# Recognition of an anti-sigma factor antagonist by a nanobody

The starting design was a 118-residue nanobody (VHH) modelled against an anti-sigma factor antagonist from Acidobacteriota.

Target sequence: MGPNVEIEIRSLGEVRSLGDVKLIKLTGKITLGAAVDRLRENLDELMDNGTIRIILELSEVPMIDSSGIGLLVRCMTAAKQRGGAVKLLNPSKFTVQTLKMIGLLNLFEVFHVQDEAVASFN

Starting nanobody: QWQLVESGGGLVQAGGSLRLSCTASGFTVSTEVMGWYRQTAGNEREWVAFITSVGFTLYADSVKGRFTISRDNAKNTVYLQMNSLKPEDTAVYYCATLSYRSVRGTSWGQGTPVTVSS

In silico complex, binder last:
């Protein structure tokens, strides 16, 4: 029952005095249990330290369940409340279809090019 | 101009129930992701529940199994049925529409206060 998600965080520089943009690359399934718990802890720590501009890089995330989606919603709403945003980069076709099917796709801005995702914070 | 008006809050004993309402004007609730949030003194608003345009519902872990979000499209109204209330549910409750563009257009109304006494 060890964690089945890896988390890599990179700073992508300042956006016009709005602060740093953090790219969070996730590898593995984002599902109920240790994966969601560990991701929650990392996101909470980032936000506690003032991070409000987040790109979630999802190219190596084959699956996300309802617990993972709930966490993304919690993080997105917290960032938005503080004047920031959470944006999705390279979500799998399956993930996009899942979000569309349940009616949540419109909550997320989706990108397939990292530089475009960063520039969207301007 | 669009508007969201929350109502139905009040004082209730632990274990009791309340039903909150959120009536929209200027837009149609059934085409949006509609949500409930709550805020305690000195803290940020926290997400409670969403209902999507296709009727899918999603809940924060703290309220799952106790709260039910629903909507009445004819009345352009979203509801939050709160059962088995606990003192930690005490908060001001707000509803909102959400999309990735709502940073510009999200309007928080006055909310509806809920107090759950022990």
């Amino acid at each position: 029952m060890g964690p089945n998600v890896e988390i890599e965080i990179r700073s992508l520089g300042e956006v016009r005095s709005l602060g740093d943009v953090k790219l969070i690359k996730l590898t593995g399934k984002i599902t109920l249990g240790a994966a969601v718990d560990r991701l929650r802890e990392n996101l909470d720590e980032l936000m506690d330290n003032g991070t409000i501009r987040i790109i979630l890089e999802l190219s190596e995330v084959p699956m996300i369940d309802s617990s993972g989606i709930g966490l993304l919603v919690r993080c997105m709403t917290a960032a938005k409340q503080r004047g920031g945003a959470v944006k999705l980069l390279n979500p799998s076709k399956f993930t996009v279809q899942t979000l569309k099917m349940i009616g949540l796709l419109n909550l997320f801005e989706v990108f397939h090019v990292q530089d475009e995702a960063v520039a969207s914070f301007n | 101009q669009w508007q969201l008006v929350e109502s139905g809050g009040g004082l209730v004993q632990a274990g009791g129930s309340l039903r909150l309402s959120c009536t929209a004007s200027g837009f149609t609730v059934s085409t949006e992701v509609m949500g409930w949030y709550r805020q305690t003194a000195g803290n940020e608003r926290e997400w409670v529940a969403f209902i999507t345009s296709v009727g899918f519902t999603l809940y924060a872990d703290s309220v799952k199994g106790r709260f039910t979000i629903s909507r009445d499209n004819a009345k352009n109204t979203v509801y939050l049925q709160m059962n088995s209330l606990k003192p930690e549910d005490t908060a001001v409750y707000y509803c909102a529409t959400l999309s990735y563009r709502s940073v510009r257009g999200t309007s928080w109304g006055q909310g509806t206060p809920v107090t759950v006494s022990s």

All structures and binding changes were computed with a model, not measured. Residues are numbered sequentially along each chain, without an antibody numbering scheme.

The nanobody lay across a largely helical surface. Its CDR2 residues T52, V54 and F56 gathered around target I102, while V33 of CDR1 met target L104 and L107. Binder Y37, W47 and F50 covered the helix bearing target G70, V73 and T77. Farther along, framework E44 formed a salt bridge with target R82, and the backbone of binder R45 hydrogen-bonded to target Q81. In CDR3, Y100 lay against target N106, F108 and E109, and T106 hydrogen-bonded to target K80.

## 1. S99→V/V103→H

The CDR3 substitutions S99→V/V103→H were predicted to diminish binding, and the starting design remained the running best. Binder S99 had only grazed target K80, N106 and L107, and binder V103 had made no consistent contact. The new design could not be placed reliably, and those sparse contacts did not explain the loss.

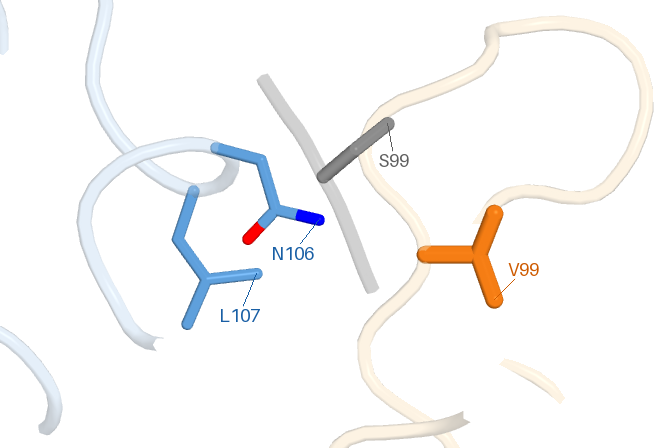
S99→V near target N106 and L107, with the old side chain gray, the new one orange and target residues blue. In every panel, a dashed line is a polar contact in that particular model; the text follows the consensus of the predictions, so the two can differ.

## 2. F56→Y/Y100→K

With F56→Y/Y100→K, the nanobody scored above the starting design and became the running best. Y56 preserved the aromatic contact with target I102. K100 exchanged the tyrosine's contacts with target N106, F108 and E109 for a backbone hydrogen bond to target K80. Meanwhile, binder T106 lost its bond to that lysine, and binder F50 lost touch with target L107. Neither substitution could be credited separately.

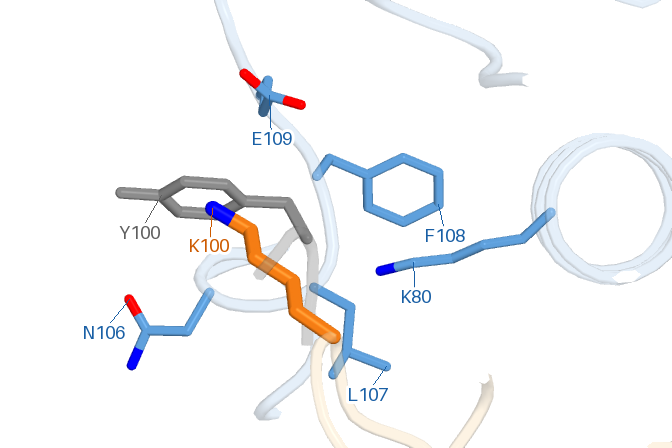
Y100→K with target K80, N106, L107, F108 and E109.

## 3. K100→I

K100→I was predicted to be tolerated, scoring about level with the running best, which kept its lysine. The backbone hydrogen bond to target K80 disappeared and isoleucine found no steady partner, although binder L98 now touched target K80. Either the lost bond contributed little or the new contact compensated for it.

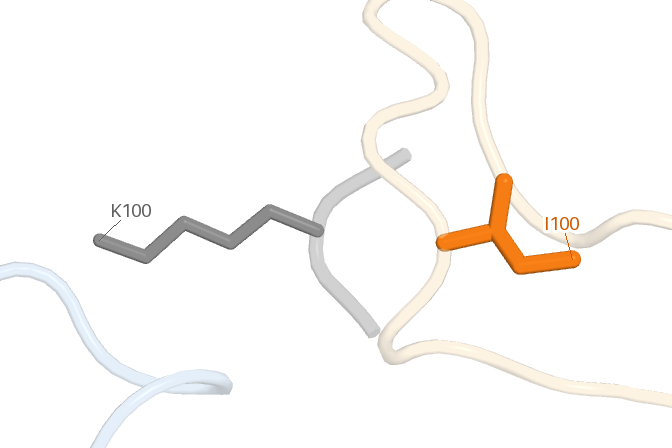
K100→I, with the old binder laid onto the new pose and no target residue near enough to draw.

## 4. T52→N/Y56→G

The design carrying T52→N/Y56→G was expected to be a much weaker binder and was set aside. Binder T52 had hydrogen-bonded to the backbone of target I102 and fitted against I102, G103 and L104, while binder Y56 had leaned on the same isoleucine. No dependable arrangement emerged afterward. Glycine removed the ring and asparagine altered the hydrogen-bonding geometry, so either could have loosened CDR2.

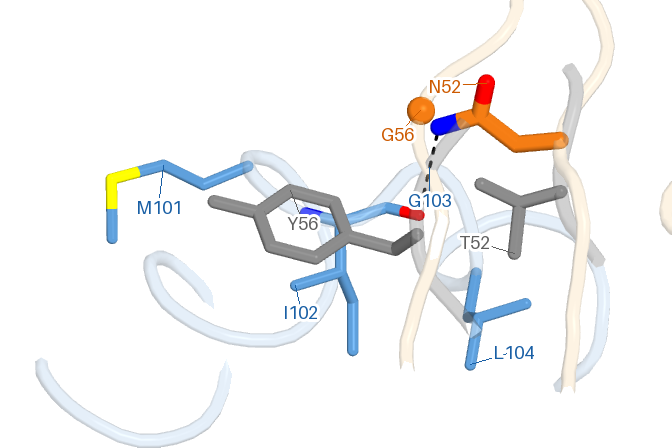
T52→N/Y56→G beside target M101, I102, G103 and L104.

## 5. Y56→D/S99→N

Y56→D/S99→N scored far below the running best and was not retained. Binder Y56 had covered target I102, whereas S99 had merely brushed target K80 and L107. The new complex was too uncertain to interpret. A short, charged side chain is a poor partner for isoleucine, making aspartate the likelier cause, though it was not tested alone.

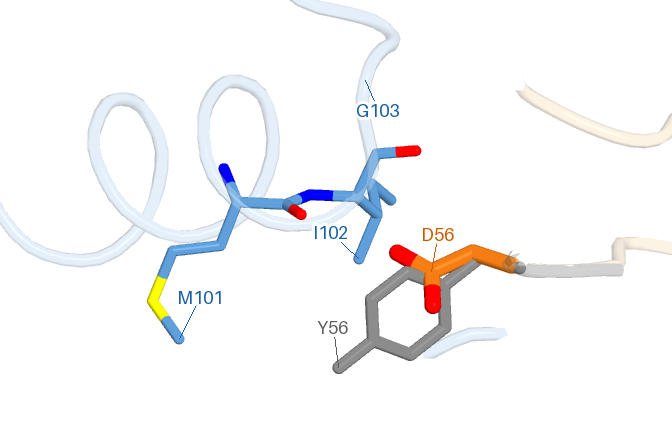
Y56→D near target M101, I102 and G103, with the variant laid onto the earlier design's pose.

## 6. Y56→E/L98→W

Together, Y56→E/L98→W were predicted to be severely damaging, leaving the running best unchanged. Both positions had made nonpolar contacts, Y56 with target I102 and L98 with target L107, and the model no longer settled on a binding mode. Glutamate may have brought charge to a hydrophobic patch, and tryptophan may have been too bulky for the leucine's space.

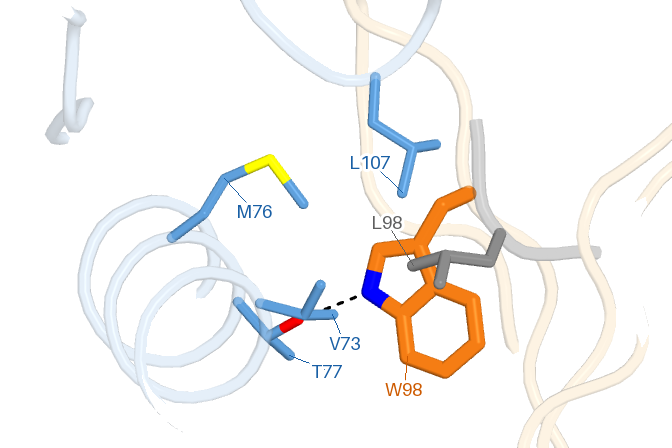
L98→W with target V73, M76, T77 and L107.

## 7. Y56→M

The single substitution Y56→M gave a design predicted to bind far worse, so tyrosine stayed. Without the ring against target I102, the nanobody had no reliable placement. Because methionine is itself nonpolar, hydrophobicity alone seemed insufficient. A flat, rigid ring probably offered a surface that a flexible chain could not.

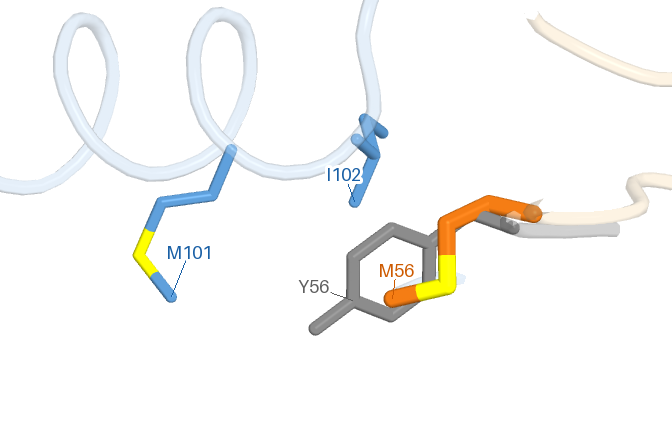
Y56→M beside target M101 and I102.

## 8. T52→S

T52→S was predicted to boost binding and was carried into the running best. Serine kept the hydrogen bond to the backbone of target I102 and the contacts with target G103 and L104, giving up only the packing against I102. Serine is threonine without its methyl group, so the gain suggested that the hydroxyl did the useful work and fitted better without the branch.

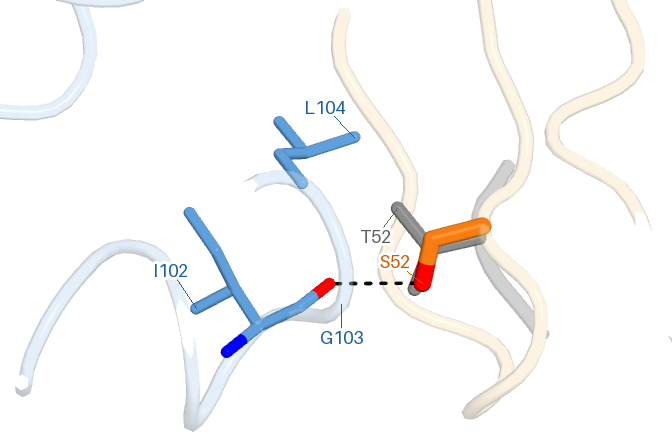
T52→S with target I102, G103 and L104.

## 9. S52→L

With S52→L, the design scored far below the running best, and serine was kept. Leucine had no hydroxyl to offer the backbone of target I102, and its bulk was probably hard to accommodate where serine had met target G103 and L104. This remained an inference, since the new interface could not be modelled with confidence.

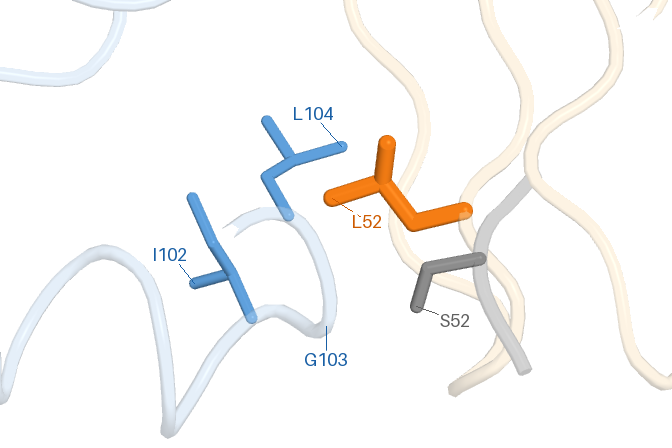
S52→L beside target I102, G103 and L104.

## 10. L58→R/L98→V

L58→R/L98→V was predicted to diminish binding sharply and was dropped. Binder L58 had rested against target I69 and L104, and binder L98 against target L107. No trustworthy complex was found after the change. Arginine may have put a charge among nonpolar side chains, while the shorter valine may have fallen short of its partner.

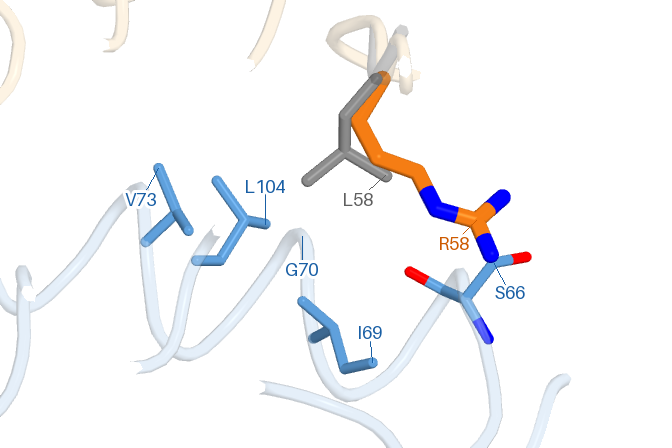
L58→R near target S66, I69, G70, V73 and L104, with the variant laid onto the earlier design's pose.

## 11. F50→L/S52→D

The F50→L/S52→D design was expected to be a weaker binder and did not replace the running best. It sat differently on the target. Binder F50 had touched target V73, T77 and L107, but L50 kept only V73. D52 hydrogen-bonded to target T77 instead of the I102 backbone. Aspartate cannot normally donate a side-chain hydrogen bond as serine does, which may have encouraged the shift, although leucine could also have contributed.

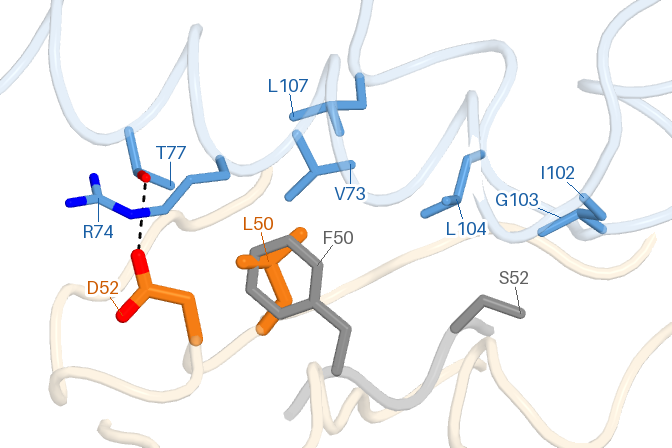
F50→L/S52→D with target V73, T77, I102, L104 and L107.

## 12. S52→V/K100→I

After S52→V/K100→I, the nanobody was predicted to bind much worse, and neither substitution was kept. In the running best, S52 bonded to the backbone of target I102, and K100 lay along target N106, L107 and F108. The new design's position was unresolved. Since K100→I had been tolerated in design 3, suspicion fell on valine, which restored threonine's branch without its hydroxyl.

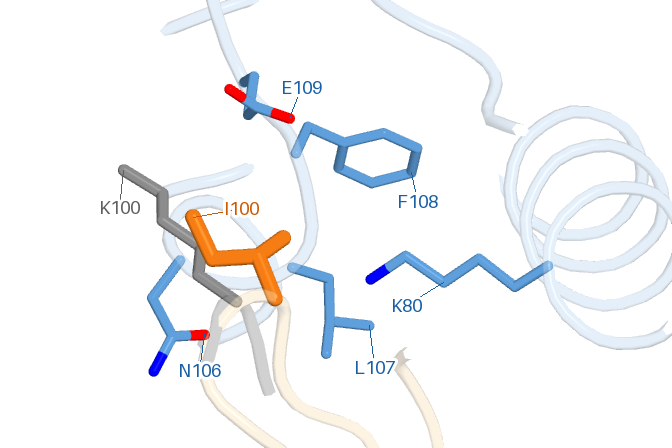
K100→I with target K80, N106, L107, F108 and E109.

## 13. V33→Y/L98→Y

V33→Y/L98→Y was predicted to be highly damaging, and the running best stood. Binder V33 had met target L104 and L107, with binder L98 also touching the latter. Two tyrosines converging there may have overfilled the space, but no credible structure was available to confirm this or to separate their effects.

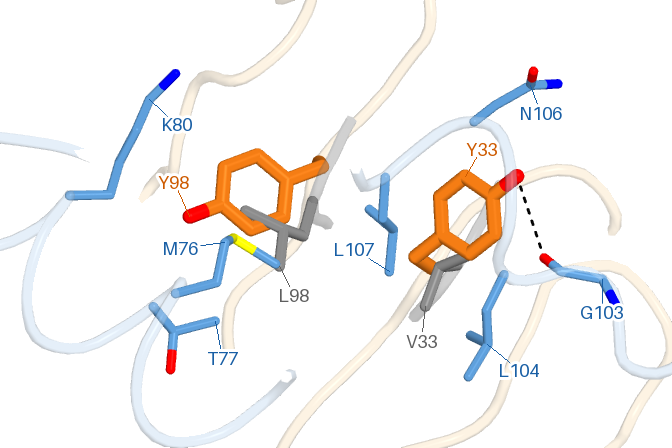
V33→Y/L98→Y near target M76, T77, K80, L104 and L107.

## 14. Y56→L

On its own, Y56→L scored far below the running best and was discarded. Tyrosine's contact with target I102 gave way to an ill-defined complex. Leucine would ordinarily suit an isoleucine neighbour, so this result, like that for methionine, pointed to a need for aromatic shape or reach.

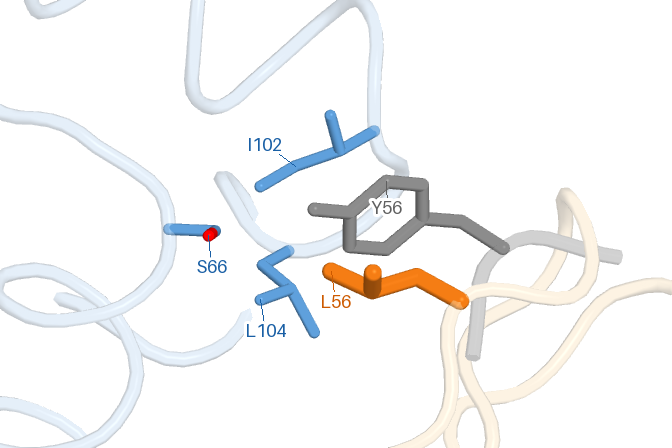
Y56→L with target S66, I102 and L104.

## 15. S99→R/K100→R

S99→R/K100→R left predicted binding essentially unchanged, and the running best was retained. Binder S99 had by now acquired a backbone hydrogen bond to target K80, but R99 made no lasting contact. R100 touched target N106 without lysine's contacts to L107 and F108. Those CDR3 interactions therefore appeared dispensable.

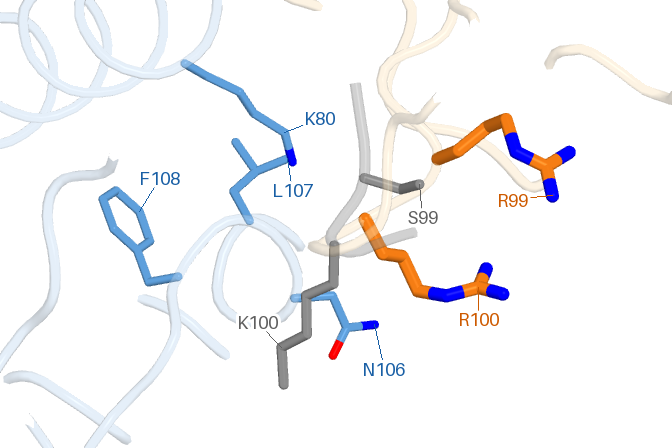
S99→R/K100→R near target K80, N106, L107 and F108.

## 16. F50→I/S99→D

The F50→I/S99→D design was expected to be a much stronger binder and became the running best. I50 kept the contact with target V73 and exchanged target T77 and L107 for L104, which binder Y56 now reached as well. D99 preserved the backbone hydrogen bond to target K80. The smaller isoleucine may have let CDR2 close around target L104, and aspartate may have complemented the lysine's charge, although no salt bridge was seen. Neither substitution was tested alone.

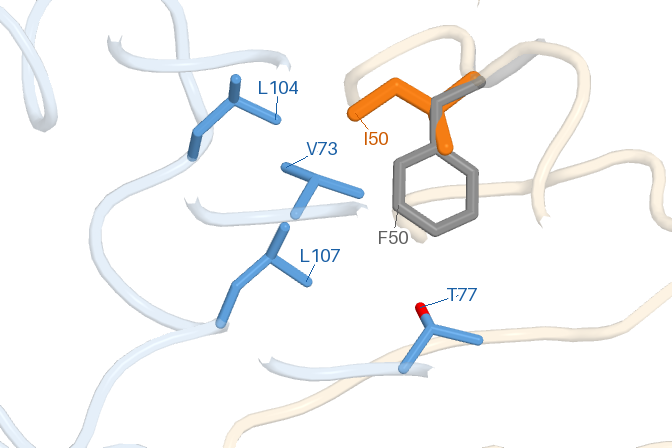
F50→I with target V73, T77, L104 and L107.

## The resulting nanobody

Design 16 was the best overall, carrying F50→I/T52→S/F56→Y/S99→D/Y100→K. It scored far above the starting design, and its interface was predicted with confidence.

Final sequence: QWQLVESGGGLVQAGGSLRLSCTASGFTVSTEVMGWYRQTAGNEREWVAIISSVGYTLYADSVKGRFTISRDNAKNTVYLQMNSLKPEDTAVYYCATLDKRSVRGTSWGQGTPVTVSS

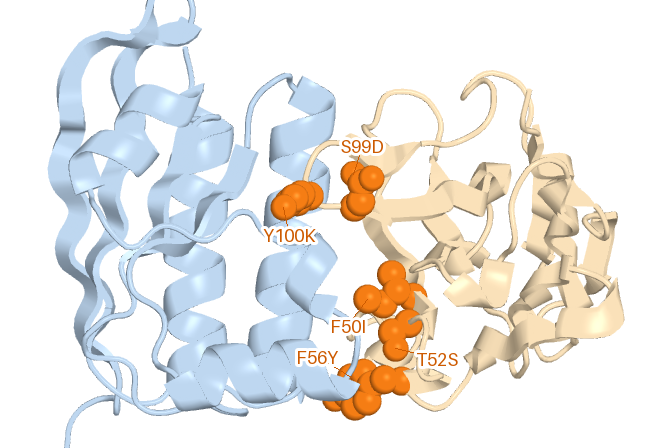
The whole final complex, with the target pale blue, the binder pale orange and side chains that differ from the start as orange spheres.

## What this target wants from a binder

The predictions favored a close nonpolar fit around target I102, L104, L107 and V73, supplied by binder V33, I50, V54, Y56, L58 and L98. The clearest preferences lay in CDR2: an aromatic ring at position 56, where even methionine and leucine fared badly, and a small hydroxyl-bearing residue at 52, preferably serine, to bond with the target backbone. Isoleucine at 50 and aspartate at 99 were favored as a pair.

Framework Y37, E44, R45 and W47 met the helix running from target G70 to R82 in both the starting and final designs, but were never varied. Binder position 100 was more permissive than 52 or 56, accepting lysine, isoleucine or arginine.

The predictions argued against nonaromatic residues at binder position 56 and against losing the hydroxyl at 52. They also cautioned against large aromatics at 33 and 98, valine at 98 and arginine at 58, though these appeared only in paired substitutions.